# Nanobody designs against a bacterial BRO family protein

Target, a bacterial BRO family protein (possibly a single domain): MDKKRIAQIKEQFDLVIHSDETARVEFWYARELMLLLGYGRWENFDKAIARAMESCETSGVEVSDHFREVTKMIETGKGARRPIKDCCICRGSIRCLR

Starting nanobody, numbered sequentially along the chain: QVQLVESGGGLVQAGGSLRLSCAASGSISSFLLTGWYRQAPGKERELVAAINSRGRTQYADSVKGRFTISRDNAKNTVYLQMNSLKPEDTAVYYCNFAGFGYYDGDYYGYNYWGKGTPVTVSS

A model of the two together, with the target as the first chain:
Amino acid sequence: MDKKRIAQIKEQFDLVIHSDETARVEFWYARELMLLLGYGRWENFDKAIARAMESCETSGVEVSDHFREVTKMIETGKGARRPIKDCCICRGSIRCLR
Amino acid sequence: QVQLVESGGGLVQAGGSLRLSCAASGSISSFLLTGWYRQAPGKERELVAAINSRGRTQYADSVKGRFTISRDNAKNTVYLQMNSLKPEDTAVYYCNFAGFGYYDGDYYGYNYWGKGTPVTVSS
């Protein structure tokens, strides 16, 4: 992967980053990163997240500082909603996914 | 599913302007990111401009100050206003919509591309 492509990926991530101004933290939703990274199935990307959590643990990094499981409500049509699992990935943790 | 229809391409003299439109048809629940890419013969496709669901934009360095991306949420349409066109802007322009949908009990990610609209800038 050349430097131009890496820079392009970084800028796309900046377009989908979220911020929690109360906690003063920036983060991504894992499902949104999954889409940009080209993973086809959530189950496969969820395994990539699990590997990143293991890497943090073996490096002595607190996993909860970088990854947080969340439940999001999504619309399913005609005003109906249902819960779906996602994960917040803090800025700086993304390098563990590689 | 979703079909993307580009329009507004064509032949234009250097220094001129074109406005590209891309209308998304079908059922779109929400989108994360939409934009325009271009591909000249023998070259890789490159990002031209993108806009997220909150209105934040990104432009390729080669088009900053000349091109403007915008969207009309009510029409599910994204626009690219191209001013001060140069021969180097000659390419096929593709629109892209990426986001999430819900269908038949499944929540899925989508990444749809248009068929492309040619733009030729003559010197």

All structures and all effects of mutations were inferred from computational predictions of the interface, and none was measured.

## Design 1

Mutation of binder leucine 32 to glutamate, in CDR1, scored below the starting design. The leucine had rested against target Val16 and Glu32, whereas the mutant could not be placed reliably on the target. A carboxylate probably suited neither the nonpolar valine nor the like-charged glutamate.

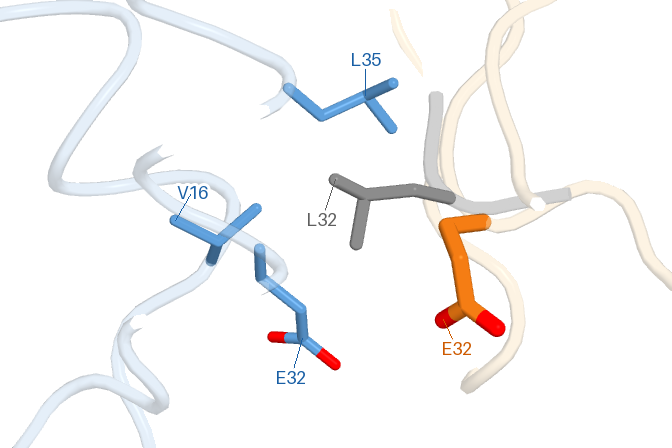
Binder leucine 32 to glutamate beside target Val16, Glu32 and Leu35, with the old side chain in gray, the new one in orange and target residues in blue. In every panel, a dashed line is a polar contact in that particular model; the text follows the consensus of the predictions, so the two can differ.

## Design 2

Changing arginine 56 to serine in CDR2 and glycine 105 to serine in CDR3 scored level with the running best, still the starting design. Binder Arg56 had hydrogen-bonded to the backbone of target Asp14, while Ser56 made no consistent contact. Binder Ser105 grazed target Arg82, where glycine had no stable contact. The lost bond appeared dispensable, unless the second mutation compensated. Neither mutation was kept.

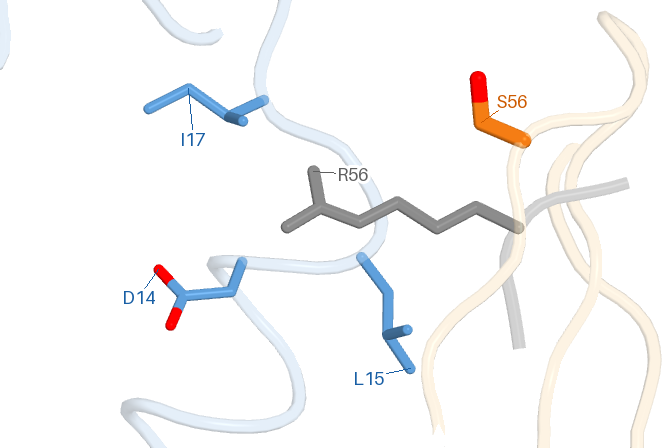
Arginine 56 to serine, with target Asp14, Leu15 and Ile17.

## Design 3

Three CDR3 mutations, phenylalanine 100 to leucine, tyrosine 102 to asparagine and asparagine 111 to arginine, together scored below the running best. Binder Phe100 had lain against target Arg31, Glu32 and Leu35, and binder Tyr102 against target Ile74 and Thr76. Position 111 had no regular partner. The mutant's placement was uncertain, plausibly because two broad aromatic surfaces were removed, although the individual effects were not separable.

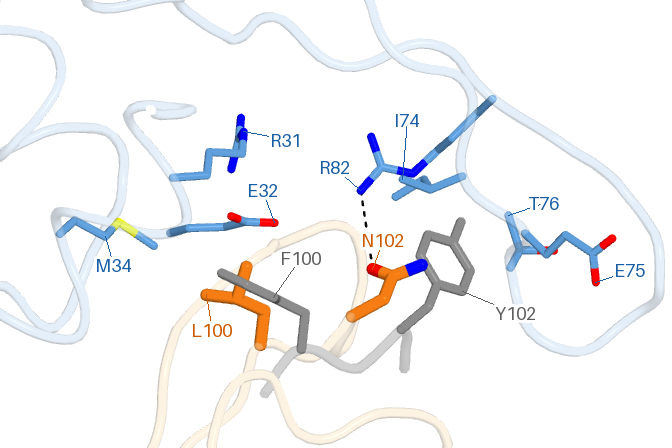
Tyrosine 102 to asparagine and phenylalanine 100 to leucine, with target Arg31, Glu32, Ile74 and Thr76.

## Design 4

With asparagine 52 to histidine, tyrosine 102 to leucine and tyrosine 107 to glutamate, the design scored far below the running best. Binder Asn52, in CDR2, had hydrogen-bonded to the backbone of target Leu15. Both tyrosines had covered target Ile74, with Tyr107 also reaching target Ile84. No dependable binding mode emerged. A charge facing two isoleucines, lost aromatic packing or a bulkier residue at 52 could each have contributed.

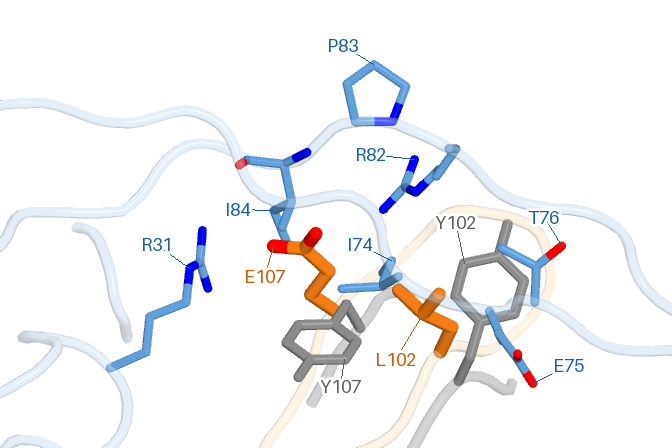
Tyrosine 107 to glutamate and tyrosine 102 to leucine, overlaid on the earlier design's pose, with target Ile74, Thr76 and Ile84.

## Design 5

Combining leucine 33 to methionine, phenylalanine 100 to tyrosine and tyrosine 102 to lysine gave a design scoring far below the running best. Binder Leu33, in CDR1, had packed against target Leu15, but the mutant's contacts could not be assigned with confidence. The first two mutations were fairly conservative, whereas the third put a flexible cation where a ring had met target Ile74. Any of the three might have been responsible.

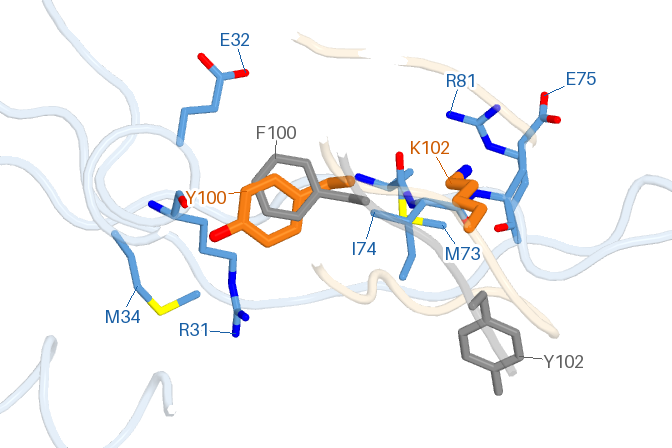
Phenylalanine 100 to tyrosine and tyrosine 102 to lysine, superimposed on the earlier design's pose, with target Arg31, Glu32 and Ile74.

## Design 6

On its own, leucine 32 to arginine scored far below the running best. The model no longer settled on a position for the binder, even though arginine could in principle pair with target Glu32. Since both charges had now fared poorly here, the site beside target Val16 probably favored a compact hydrophobic side chain.

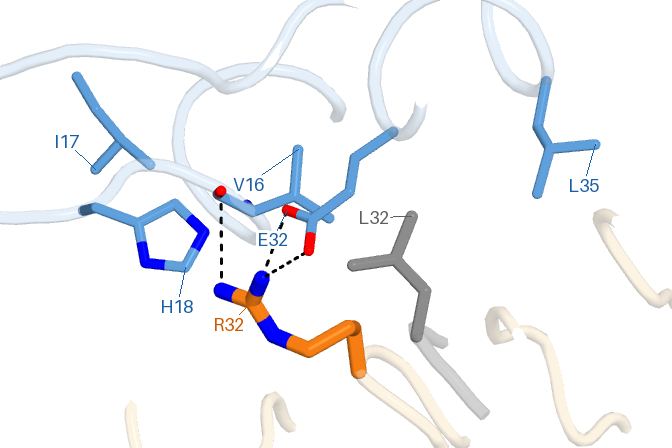
Binder leucine 32 to arginine, with target Val16, His18, Glu32 and Leu35.

## Design 7

The CDR3 combination of tyrosine 102 to arginine, glycine 109 to serine and tyrosine 110 to phenylalanine scored below the running best. Binder Gly109 and Tyr110 had only brushed target Leu35, and the new complex was too uncertain to interpret. Losing the Tyr102 ring from target Ile74 and Thr76 was one possible cause, and adding a side chain at 109 was another.

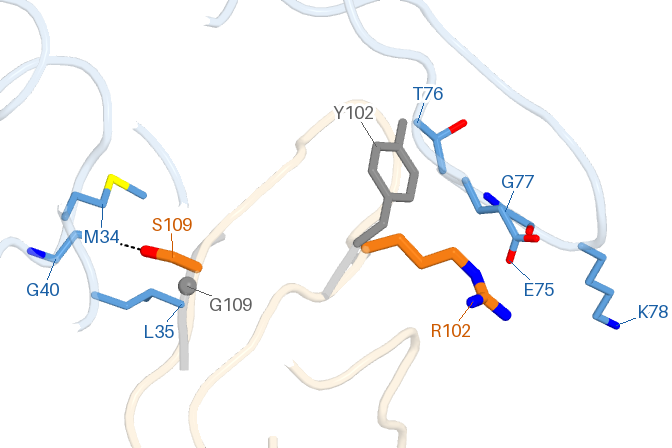
Tyrosine 102 to arginine and glycine 109 to serine, with target Leu35, Glu75 and Thr76.

## Design 8

Threonine 57 to isoleucine and glutamine 58 to lysine in CDR2, with alanine 98 to lysine in CDR3, scored above the running best. Binder Ile57, like the threonine, only skimmed target Leu15. Binder Lys58 preserved the glutamine's packing against target Glu11 and Leu15 and added a salt bridge to Asp14, consistent with a cation suiting this acidic helix face. Binder Lys98 reached target Leu36, whereas alanine had touched Leu35.

In the binder's framework, Tyr37 lost its hydrogen bond to target Gln12, and Glu44 approached the like-charged target Asp2. The gain could not be assigned to one mutation, and all three were carried forward.

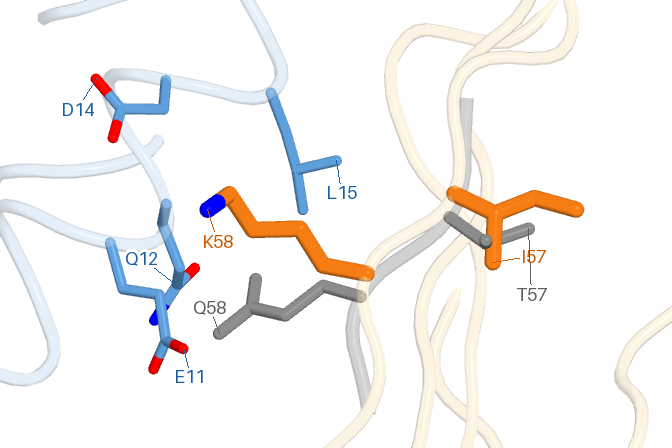
Glutamine 58 to lysine and threonine 57 to isoleucine, with target Glu11, Gln12, Asp14 and Leu15.

## Design 9

Glycine 109 to valine left the design scoring far below the new running best. The valine packed against target Leu35, which glycine had scarcely reached, and binder Glu44 moved away from target Asp2. These seemingly favorable changes did not explain the result. CDR3 may have needed glycine's small size or backbone freedom.

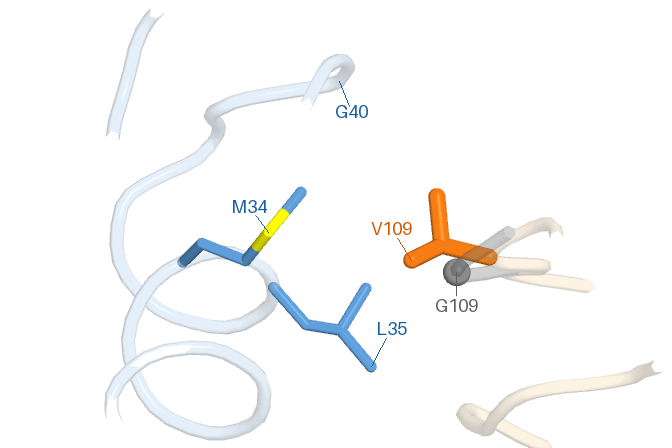
Glycine 109 to valine, with target Met34, Leu35 and Gly40.

## Design 10

A charge reversal, lysine 98 to aspartate, scored below the running best. The shorter side chain contacted target Leu35 instead of Leu36, and the salt bridge between binder Lys58 and target Asp14 disappeared. Aspartate probably offered these leucines a poorer surface than lysine's long aliphatic stem.

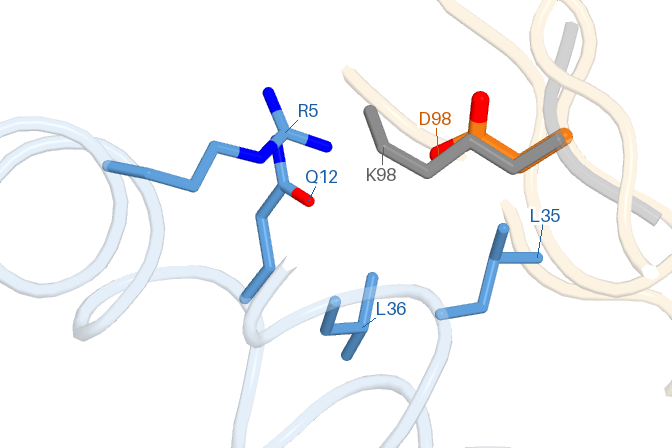
Lysine 98 to aspartate, with target Gln12, Leu35 and Leu36.

## Design 11

Phenylalanine 100 to aspartate, paired with aspartate 104 to serine, scored below the running best. Binder residue 100 left target Arg31, Glu32 and Leu35, forming a salt bridge with target Lys72 and touching Ile74. Binder residue 104 had no persistent contact in either form.

Binder Leu32 gained target Leu35 and binder Tyr107 gained target Met34, but binder Lys58 and Lys98 lost their links to target Asp14 and Leu36, respectively. The new ion pair apparently did not make up for the lost aromatic packing, though the two mutations were not separated.

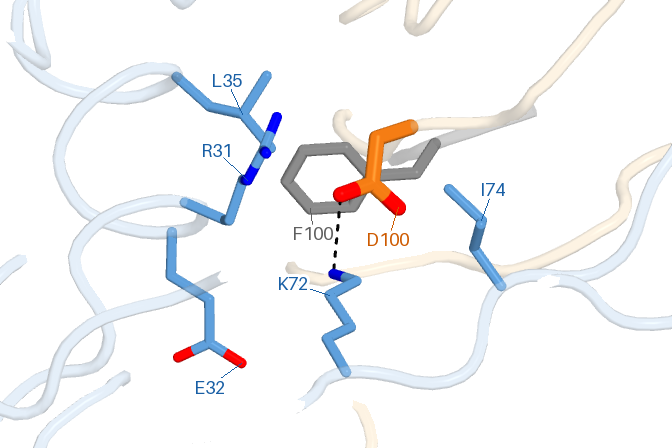
Phenylalanine 100 to aspartate, with target Arg31, Glu32, Leu35, Lys72 and Ile74.

## Design 12

Together, aspartate 104 to glycine and tyrosine 110 to phenylalanine scored above the running best, and both were retained. Binder residue 104 still had no lasting partner, and Phe110 touched target Leu35 as lightly as the tyrosine had. Elsewhere, binder Ser29 gained a hydrogen bond to the backbone of target Glu75, while binder Lys58 lost its salt bridge. The mutated residues' own contacts did not account for the gain, which may have reflected a shift in CDR3.

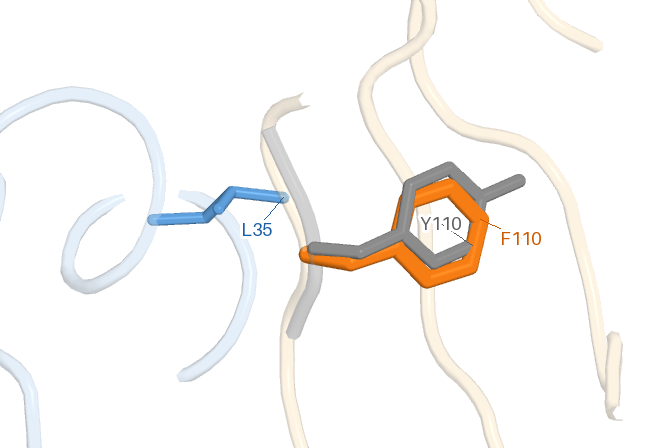
Tyrosine 110 to phenylalanine, with target Leu35.

## Design 13

The design carrying tyrosine 102 to glycine, tyrosine 107 to phenylalanine and asparagine 111 to tyrosine scored far below the running best. Beforehand, binder Tyr102 had packed against target Ile74 and Thr76 and hydrogen-bonded to Arg82. Binder Tyr107 had contacted target Arg31, Ile74 and Ile84, and binder Asn111 had grazed target Leu35. No reliable arrangement was predicted afterward. Every design that replaced Tyr102 had behaved this way, suggesting that it was an anchor, although it was never mutated alone.

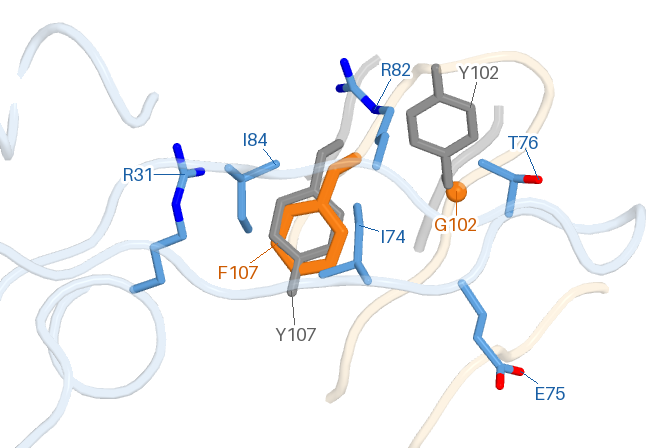
Tyrosine 107 to phenylalanine and tyrosine 102 to glycine, with target Arg31, Ile74, Thr76, Arg82 and Ile84.

## Design 14

Serine 29 to leucine in CDR1 and glycine 99 to glutamate in CDR3 jointly scored below the running best. Leucine lacked the hydroxyl suited to bonding with the backbone of target Glu75 and found no other stable contact. Binder Glu99, like glycine, made only marginal contact with target Leu35. Either the lost bond or the added charge and bulk could have been the cost.

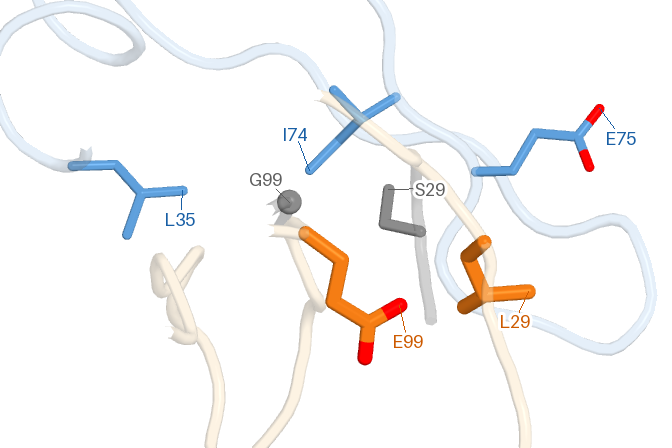
Serine 29 to leucine and glycine 99 to glutamate, with target Leu35, Ile74 and Glu75.

## Design 15

Reverting lysine 98 to alanine scored below the running best. The lysine had by then spanned target Leu35 and Leu36, whereas alanine held neither, and binder Tyr107 lost contact with target Arg31. This single mutation showed that Lys98 contributed in its own right. As with aspartate, the likely shortcoming was insufficient reach across the leucines.

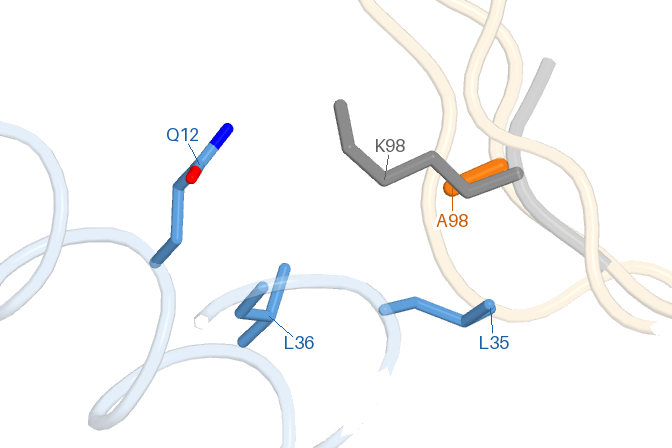
Lysine 98 to alanine, with target Gln12, Leu35 and Leu36.

## Design 16

Asparagine 52 to serine scored above the running best and was kept. The serine maintained the hydrogen bond to the backbone of target Leu15 and also packed against Leu15 and Val16. Binder Leu32 gained contacts with target Leu35 and Leu36, and binder Glu44 formed a salt bridge with target Lys4, although binder Arg54 lost its bond to the backbone of target Ile17. The smaller side chain probably let the binder sit closer.

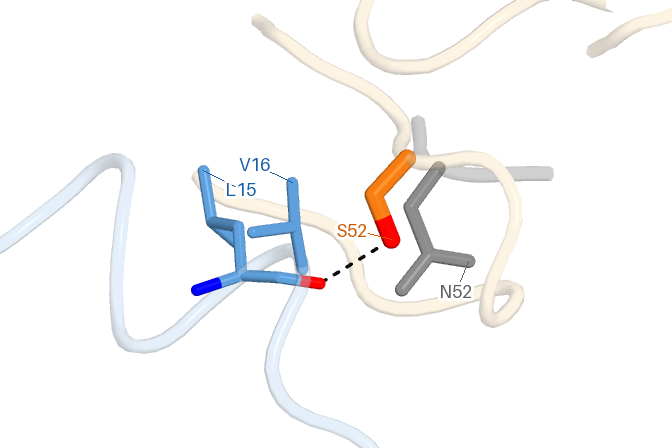
Asparagine 52 to serine, with target Leu15 and Val16.

## Final design and target preferences

Design 16 was the best overall and scored far above the start, with a moderately confident predicted interface. It carried Ser52, Ile57, Lys58, Lys98, Gly104 and Phe110.

Final sequence: QVQLVESGGGLVQAGGSLRLSCAASGSISSFLLTGWYRQAPGKERELVAAISSRGRIKYADSVKGRFTISRDNAKNTVYLQMNSLKPEDTAVYYCNFKGFGYYGGDYYGFNYWGKGTPVTVSS

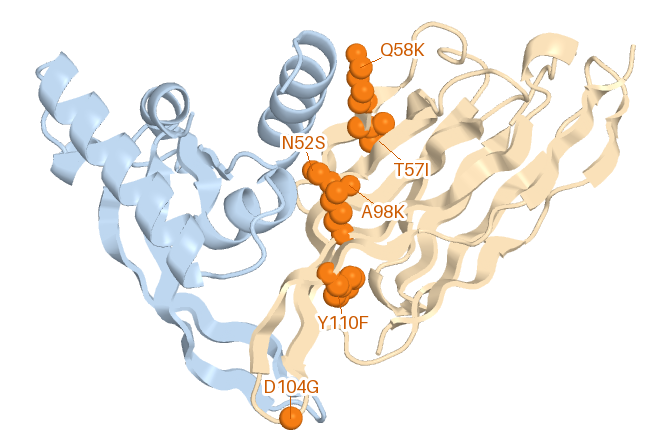
The whole final complex, with the target in pale blue, the binder in pale orange and side chains differing from the start as orange spheres.

The predictions favored nonpolar coverage of the target's helical patch of Leu15, Val16, Leu35 and Leu36. On the binder, this came from leucines at 32 and 33, phenylalanine at 100 and the long stem of Lys98. Binder Tyr102 and Tyr107 covered the strand region around target Ile74, Thr76, Arg82 and Ile84, although support for the individual aromatic residues came only from combined mutations.

Small hydrogen-bonding side chains suited binder position 52 and probably 29, facing the target backbone at Leu15 and Glu75. Binder Arg54 and Arg56 bonded to target His18 and the Ile17 backbone, respectively, and binder Lys58 lay against target Glu11 and Leu15.

The predictions disfavored either charge at binder position 32, short side chains at 98, valine in place of Gly109, and combinations that stripped aromatic rings from 100, 102 or 107. Preserving nonpolar packing and backbone hydrogen bonds appeared more useful than securing any one salt bridge.